# Mutating a minibinder against an SDR family oxidoreductase

The target is an SDR family NAD(P)-dependent oxidoreductase from *Trichococcus flocculiformis*.

Target sequence: DGQFYKMSGENWDHVTDTNINSLYNVTQPVVKQMMKQSKTSFIYSMTSTAGMYGVFGQTNYSASKAAVIGFTYALADEVKRFNIQVNAVSPAAKTDMTIPAVKRAEEECARKGEPFPDYWRIGSSEQVATRIIQLIDSPKTPTGTVFGINGEQVWAYHQAEKSEYVI

Starting binder: SRLLERFLRGAPPQLVVPIPDPDDPDRFGYLVYSPELGRAVVGRSRRDPDDADEATVPVRSREELRRALDRFLRQ

Modelled complex:
């Protein structure tokens, strides 16, 4: 993390290479095999609200997660006729990556004598896994959709709307 | 990768979950599941699936799939 003006080219390249090129490198050979069958198959890529709304100090992460969303929309349209559903998930979960941040926030609230805010009360990675399985097992699940998952909650993010802008 | 390529030739996969690793820019993770094989490939790669550290795990039930996904997502 860090503000854009201080961000090294190496840090930028590593994040973009990891997030964007890995989608191509892993997903393409899998899609080629999925296209050879008639049974419904599923691609679930991990995105973030950072990709939807941006996060201060995370321009590289935000851009990379936004790329996942565009990739999901485009690929879903391309492969729908092959009975391949392509969706993305923005998870809120306690993971090895997020647990230290939750602990730091909890310790900071305690140090300041402030209550621990409810928005830090996120669910588990097990619950994300359960919800993904429920999504793939449901005949109602659409393709080309970004889902949010936190605990037992699942919601859908819809594509952007446009309105006339007067200069 | 050679393991993922052999896995894909064995039976069509049903699910793939690619996850970039934001804490290690030289790695990304993926899970590829085939119900017909009753197995999943879980891998980590240095930017190219041809160079991935990969293993297969048995997945013979929805509960085993959930556990494999949970373990994969937890990292």
């Amino acid at each position: 993390d860090g503000q854009f003006y201080k961000m090294s080219g190496e840090n930028w390249d590593h994040v973009t290479d990891t997030n964007i090129n890995s989608l191509y490198n892993v997903t393409q050979p899998v899609v080629k095999q999925m296209m050879k069958q008639s049974k419904t198959s599923f691609i679930y890529s991990m995105t973030s609200t950072a990709g939807m709304y941006g996060v201060f100090g995370q321009t590289n992460y935000s851009a990379s997660k936004a790329a996942v969303i565009g990739f999901t929309y485009a690929l879903a349209d391309e492969v729908k006729r092959f009975n391949i559903q392509v969706n993305a998930v923005s998870p809120a979960a306690k993971t090895d990556m997020t647990i230290p941040a939750v602990k730091r926030a909890e310790e900071e609230c305690a140090r300041k004598g402030e209550p621990f805010p409810d928005y830090w009360r996120i669910g588990s990675s097990e619950q994300v896994a359960t919800r993904i399985i429920q999504l793939i097992d449901s005949p109602k699940t659409p393709t080309g959709t970004v889902f949010g998952i936190n605990g037992e909650q699942v919601w859908a993010y819809h594509q952007a709307e446009k309105s006339e802008y007067v200069i | 990768s050679r393991l993922l390529e052999r896995f894909l030739r064995g039976a069509p996969p049903q699910l793939v979950v690619p996850i970039p690793d934001p804490d290690d820019p030289d790695r990304f993770g993926y899970l590829v599941y085939s119900p017909e094989l009753g197995r999943a490939v879980v891998g980590r790669s240095r930017r190219d699936p041809d160079d991935a550290d990969e293993a297969t795990v048995p997945v013979r039930s929805r509960e085993e799939l959930r556990r494999a996904l949970d373990r994969f997502l937890r990292q």

All structures here are computed rather than measured, so every effect on binding is a prediction.

## Round 1: R62→W

The starting binder is the first parent, meaning the best design so far. Its R62, in helix 2, forms a salt bridge with target D137. What R62→W produces is weaker predicted binding, so the parent stays.

Tryptophan rests against target I133, but this nonpolar contact apparently cannot replace the charge pair.

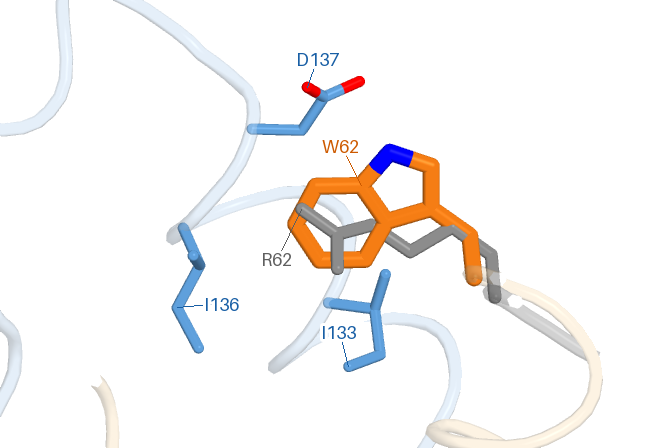
R62→W near target I133, I136 and D137, with the old side chain gray, the new one orange and target residues blue. In every panel, a dashed line is a polar contact in that particular model; the text goes by what most predictions agree on, which may be fewer bonds.

## Round 2: P13→G and P25→L

Two binder loops are changed, by P13→G and P25→L. P13 touches target M34 and P25 touches target H14, while their backbones hydrogen-bond to target Q37 and T18, respectively. The predicted outcome for binding is a steep decline.

G13 loses its hydrogen bond and only grazes the target; L25 keeps its bond but leaves target H14. Proline restricts the backbone, so either replacement may loosen a useful loop shape.

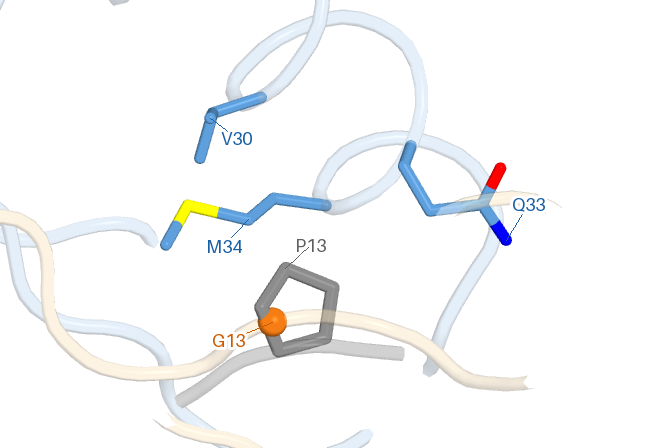
P13→G beside target V30, Q33 and M34.

## Round 3: V16→A and V17→T

In binder strand 1, V16 contacts target V30 and I43 and pairs its backbone with target F42 and Y44. Neighboring V17 touches target M46. The mutations are predicted to render the binder far less potent than the parent.

The variant has no reliable modeled placement, so its contacts cannot be read. A plausible inference is that this strand needs nonpolar bulk to settle against the target.

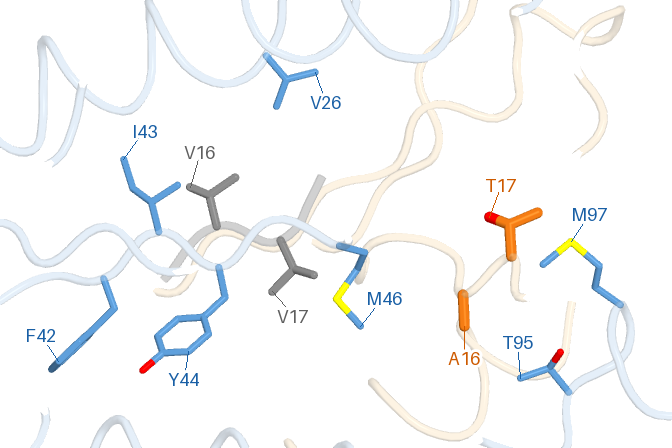
V16→A and V17→T laid onto the parent's pose, near target V26, F42, I43, Y44 and M46.

## Round 4: V17→A and R62→Y

Binder V17 lies against target M46, and binder R62 pairs with target D137. The verdict on this variant is that it is expected to bind much worse.

Again, the binder's position is uncertain. Alanine offers less packing surface and tyrosine cannot form the salt bridge, so either could contribute.

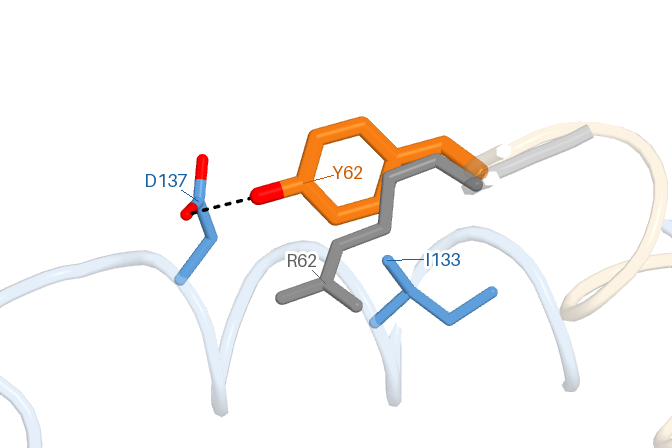
R62→Y with target I133 and D137.

## Round 5: R47→K and L65→Y

Binder loop residue R47 forms a salt bridge with target D17, and L65 in helix 2 contacts target I133. In brief, the pair seems to hurt predicted binding badly.

K47 keeps the charge but loses the bridge, merely brushing target N21 and N25. Y65 still meets target I133. Contacts also shift elsewhere, including a new salt bridge from binder E36 to target K39. Lysine's shorter reach or tyrosine's bulk may disturb the overall fit.

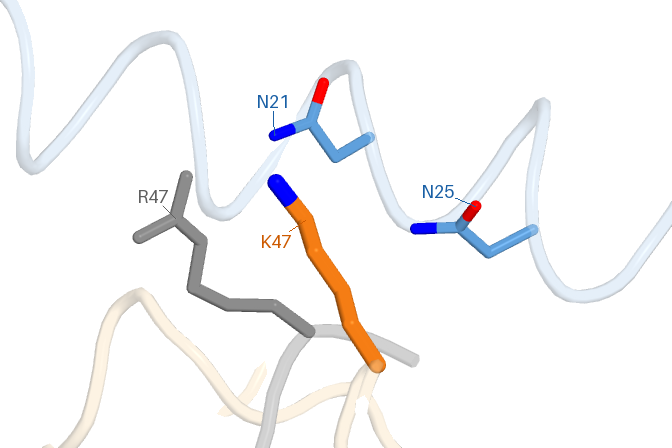
R47→K near target N21 and N25, with the parent laid onto the new pose.

## Round 6: V16→I and L65→M

Binder V16 sits against target V30 and I43, and binder L65 against target I133. These conservative mutations produce weaker modeled binding, and the starting design remains the parent.

I16 keeps the strand pairing and also reaches target V26, while M65 retains target I133. The contacts do not explain the loss.

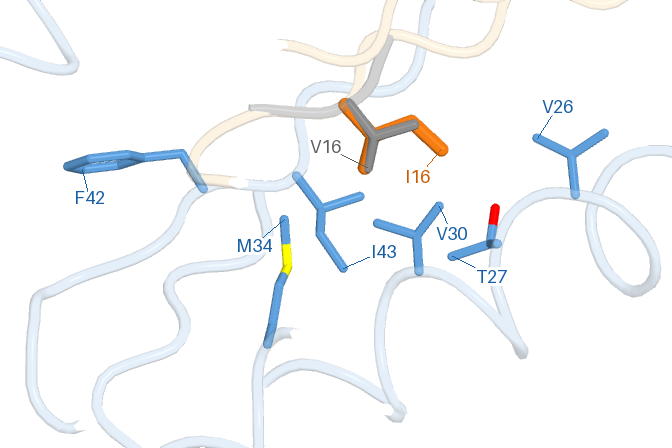
V16→I among target V26, T27, V30, M34, F42 and I43.

## Round 7: S45→V and D70→A

The binder is changed in strand 3, by S45→V, and in helix 2, by D70→A. Its S45 has no lasting target contact, while D70 hydrogen-bonds to target S125 and the backbone of target E126, close to that residue's negative charge. The predicted outcome is an improvement, and both mutations enter the parent.

A70 touches target E126 and bonds to target S125 through its backbone. Relief of charge repulsion is a likely reason, although V45, still without steady target contact, might help by favoring a strand conformation.

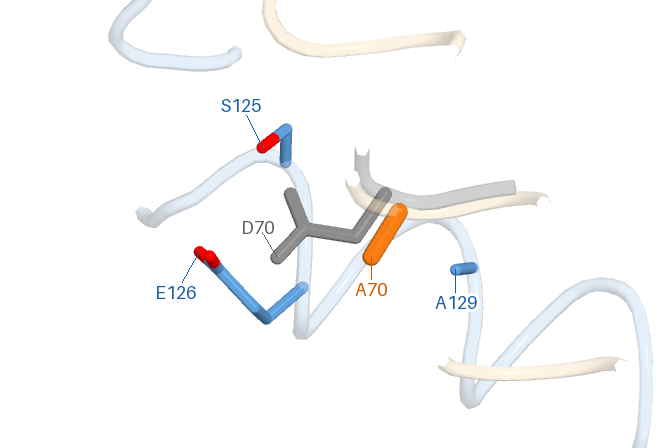
D70→A beside target S125, E126 and A129.

## Round 8: L8→W

L8, in binder helix 1, lies against target P29, V30 and Q33. L8→W is expected to render the binder less potent than the parent, and is dropped.

Tryptophan touches the same residues, but binder P13 loses target M34 and binder V32 loses target V30. The large ring may displace its neighbors, a cost that new hydrogen bonds to target H14 apparently do not repay.

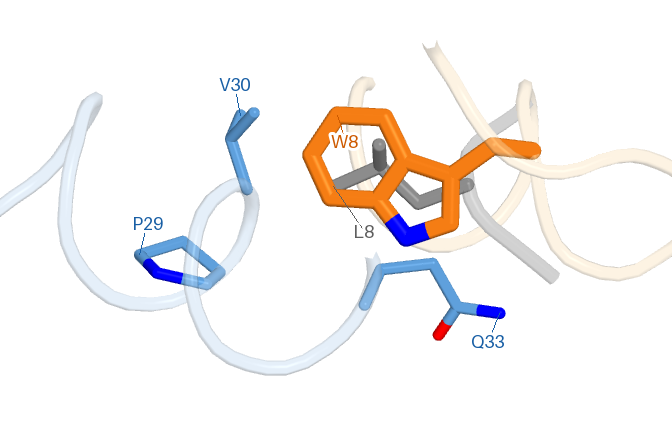
L8→W against target P29, V30 and Q33.

## Round 9: D26→R

Binder loop residue D26 makes no consistent contact with the target. The D26→R variant, as it turns out, is predicted to bind better, and it becomes the parent.

R26 lies against target H14, and binder V17 regains a contact with target M46 lost in round 7. Arginine's reach probably helps, and its positive charge may suit a target helix carrying D13 and D17, although it forms no salt bridge.

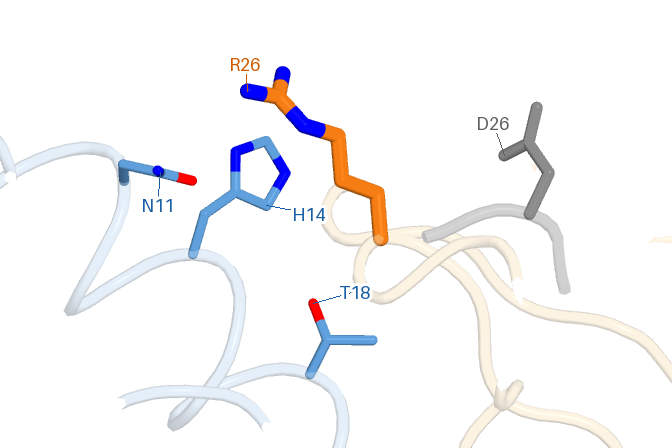
D26→R near target N11, H14 and T18, with the earlier binder laid onto the new pose.

## Round 10: P20→L and Y30→E

P20, in binder strand 1, touches target N19 and K65, with a backbone hydrogen bond to the latter. Y30, in strand 2, covers target V26. In short, the mutations appear to harm predicted binding, and neither is kept.

L20 retains only target N19, and binder P18 loses its backbone pairing with target M46. E30 still meets target V26, placing a charge against a nonpolar side chain. Either effect could explain the decline.

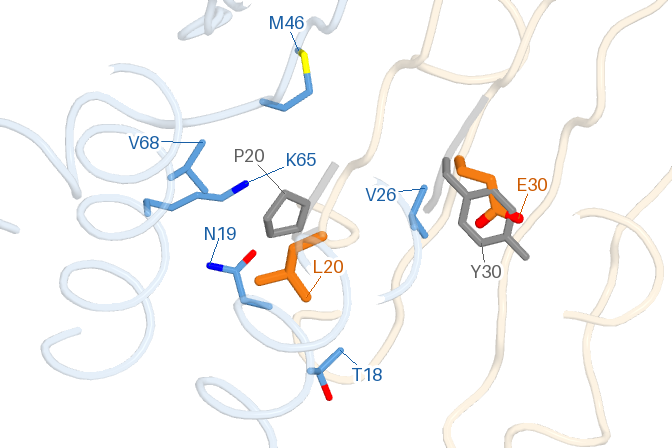
P20→L and Y30→E with target N19, V26, M46 and K65.

## Round 11: R62→Y and L69→Y

Along binder helix 2, R62 pairs with target D137, and L69 fits against target A129 and I132. What the two tyrosines produce is much weaker computed binding.

Y62 touches target D137 without a salt bridge, Y69 adds target I133 to its contacts, and binder P20 loses target N19. The missing charge pair echoes round 1, though crowding between the helices may also matter.

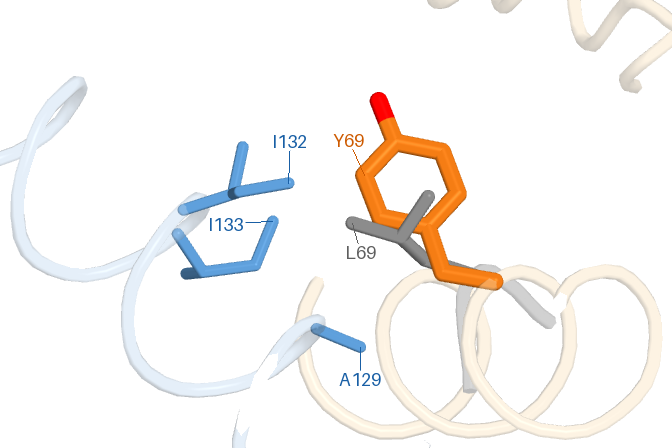
L69→Y against target A129, I132 and I133.

## Round 12: V17→L and D23→E

Two binder side chains are lengthened: V17, which touches target M46, and loop residue D23, which touches target M97. The outcome for modeled binding is a decline, so the parent stands.

E23 keeps its partner, but L17 shifts to target Y44, and the backbone bond from binder P18 to target M46 disappears. Poorer strand pairing may be responsible.

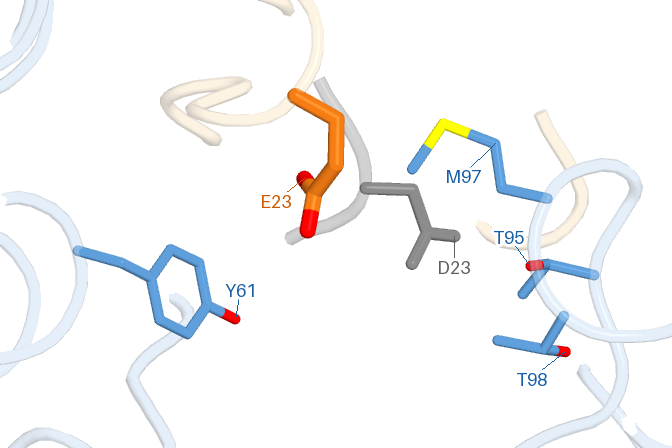
D23→E near target Y61, T95, M97 and T98.

## Round 13: F28→N

F28, in binder strand 2, spreads over target N19, S22, L23 and V26. By prediction, F28→N renders the binder less potent than the parent.

N28 keeps only target S22, and binder V17 and P18 lose their contacts with target M46. A small polar amide probably cannot cover this helical surface as the aromatic ring does.

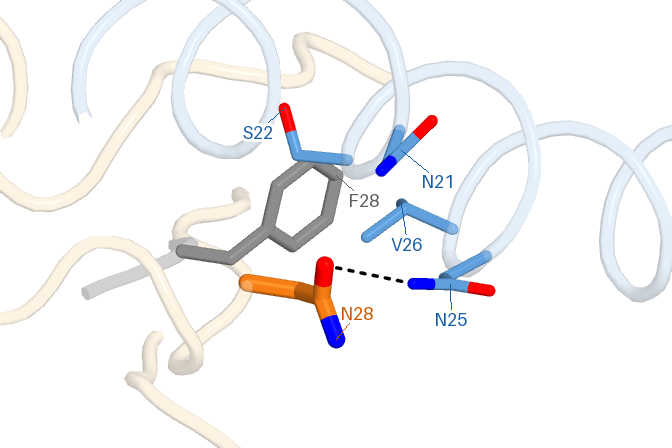
F28→N near target N21, S22, N25 and V26, with the parent laid onto the new pose.

## Round 14: R47→L

In the current parent, loop residue R47 leans on target H14. The finding for R47→L is that it is expected to bind worse, so arginine stays.

Leucine only skims target T18 and S22, and binder V17 and P18 again lose target M46. As with lysine in round 5, the replacement may lack the reach to engage this polar patch.

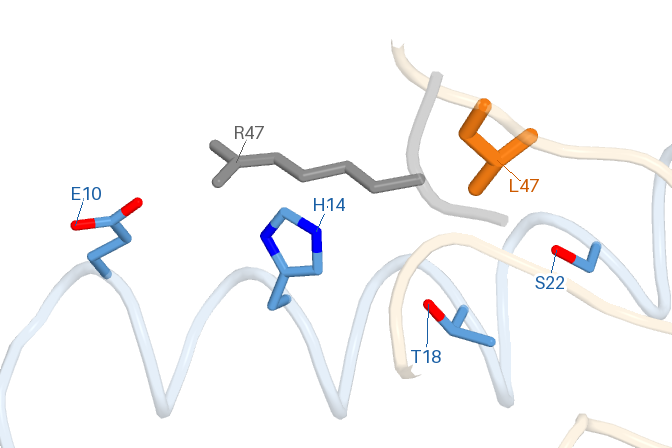
R47→L with target E10, H14, T18 and S22.

## Round 15: P18→M and I19→T

In binder strand 1, P18 touches target L23 and S45 and pairs with the backbone of target M46, which binder I19 also contacts. Put briefly, the mutations seem to help predicted binding, and both join the parent.

M18 reaches target L23, V26 and T27 and pairs with both target Y44 and M46. Unlike proline, methionine has a backbone NH to donate, which may improve the pairing. T19 still touches target M46, and binder R47 regains its salt bridge with target D17. Neither mutation can be credited alone.

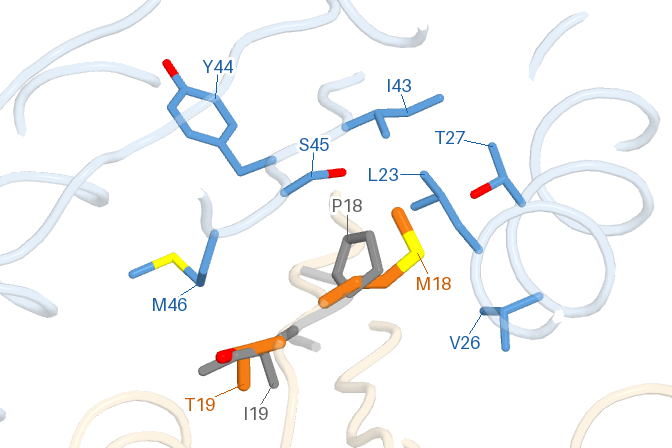
P18→M and I19→T among target L23, V26, T27, Y44 and M46.

## Round 16: L15→I and R27→K

L15, in binder strand 1, contacts target F42 and I136, while binder loop residue R27 scarcely reaches target T18. These mutations produce essentially unaltered predicted binding, and the parent is retained.

I15 keeps the same partners and K27 remains peripheral. Similar chemistry probably explains the tolerance, despite some repacking nearby.

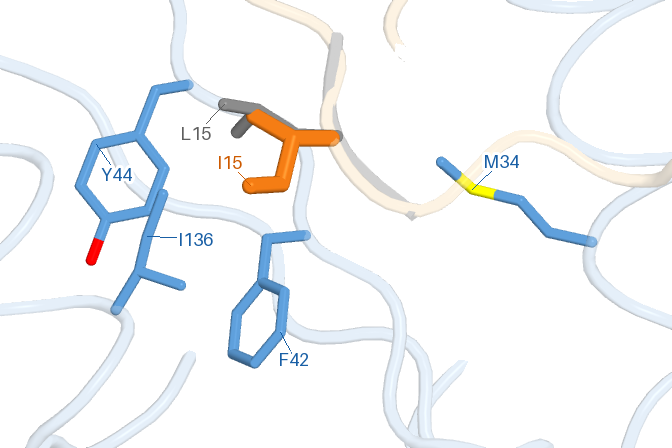
L15→I beside target M34, F42, Y44 and I136.

## The design with P18→M, I19→T, D26→R, S45→V and D70→A

The best design overall comes from round 15. It is predicted to bind far better than the starting binder, and its interface is modeled with confidence.

Final binder: SRLLERFLRGAPPQLVVMTPDPDDPRRFGYLVYSPELGRAVVGRVRRDPDDADEATVPVRSREELRRALARFLRQ

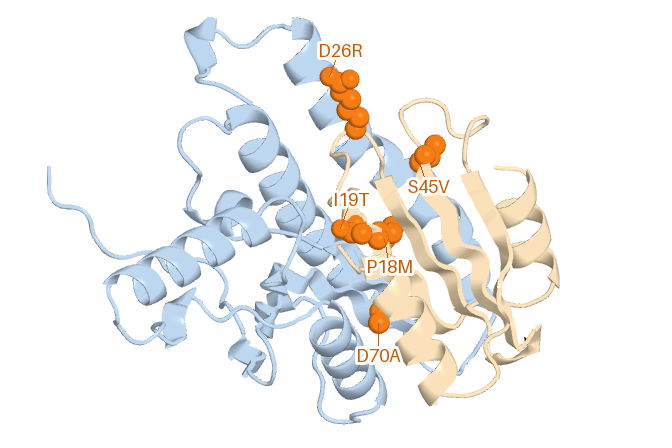
The whole complex, with the target pale blue, the binder pale orange and side chains that differ from the start as orange spheres.

## What this target wants from a binder

The predictions favor a binder strand whose positions 14, 16 and 18 pair with the backbone of target F42, Y44 and M46. Nonpolar binder residues L8, V16, M18 and V32, with aromatic F28 and Y30, cover the target helix around L23, V26 and V30. In binder helix 2, leucines 65, 69 and 73 meet the target surface from V128 to I133.

At the edges, the favored residues are arginines at binder positions 26 and 47, near target H14 and D17, and at 62, opposite target D137. A small, uncharged residue at binder position 70 appears to suit target E126, although A70, like M18, is tested only alongside another mutation.

The predictions argue against tryptophan at binder position 8, a small polar residue at 28, and removal of arginine at 47 or 62. Paired mutations suggest, less firmly, keeping the binder's prolines at 13, 20 and 25 and valines at 16 and 17, and avoiding an acid at 30 or tyrosine at 65 and 69.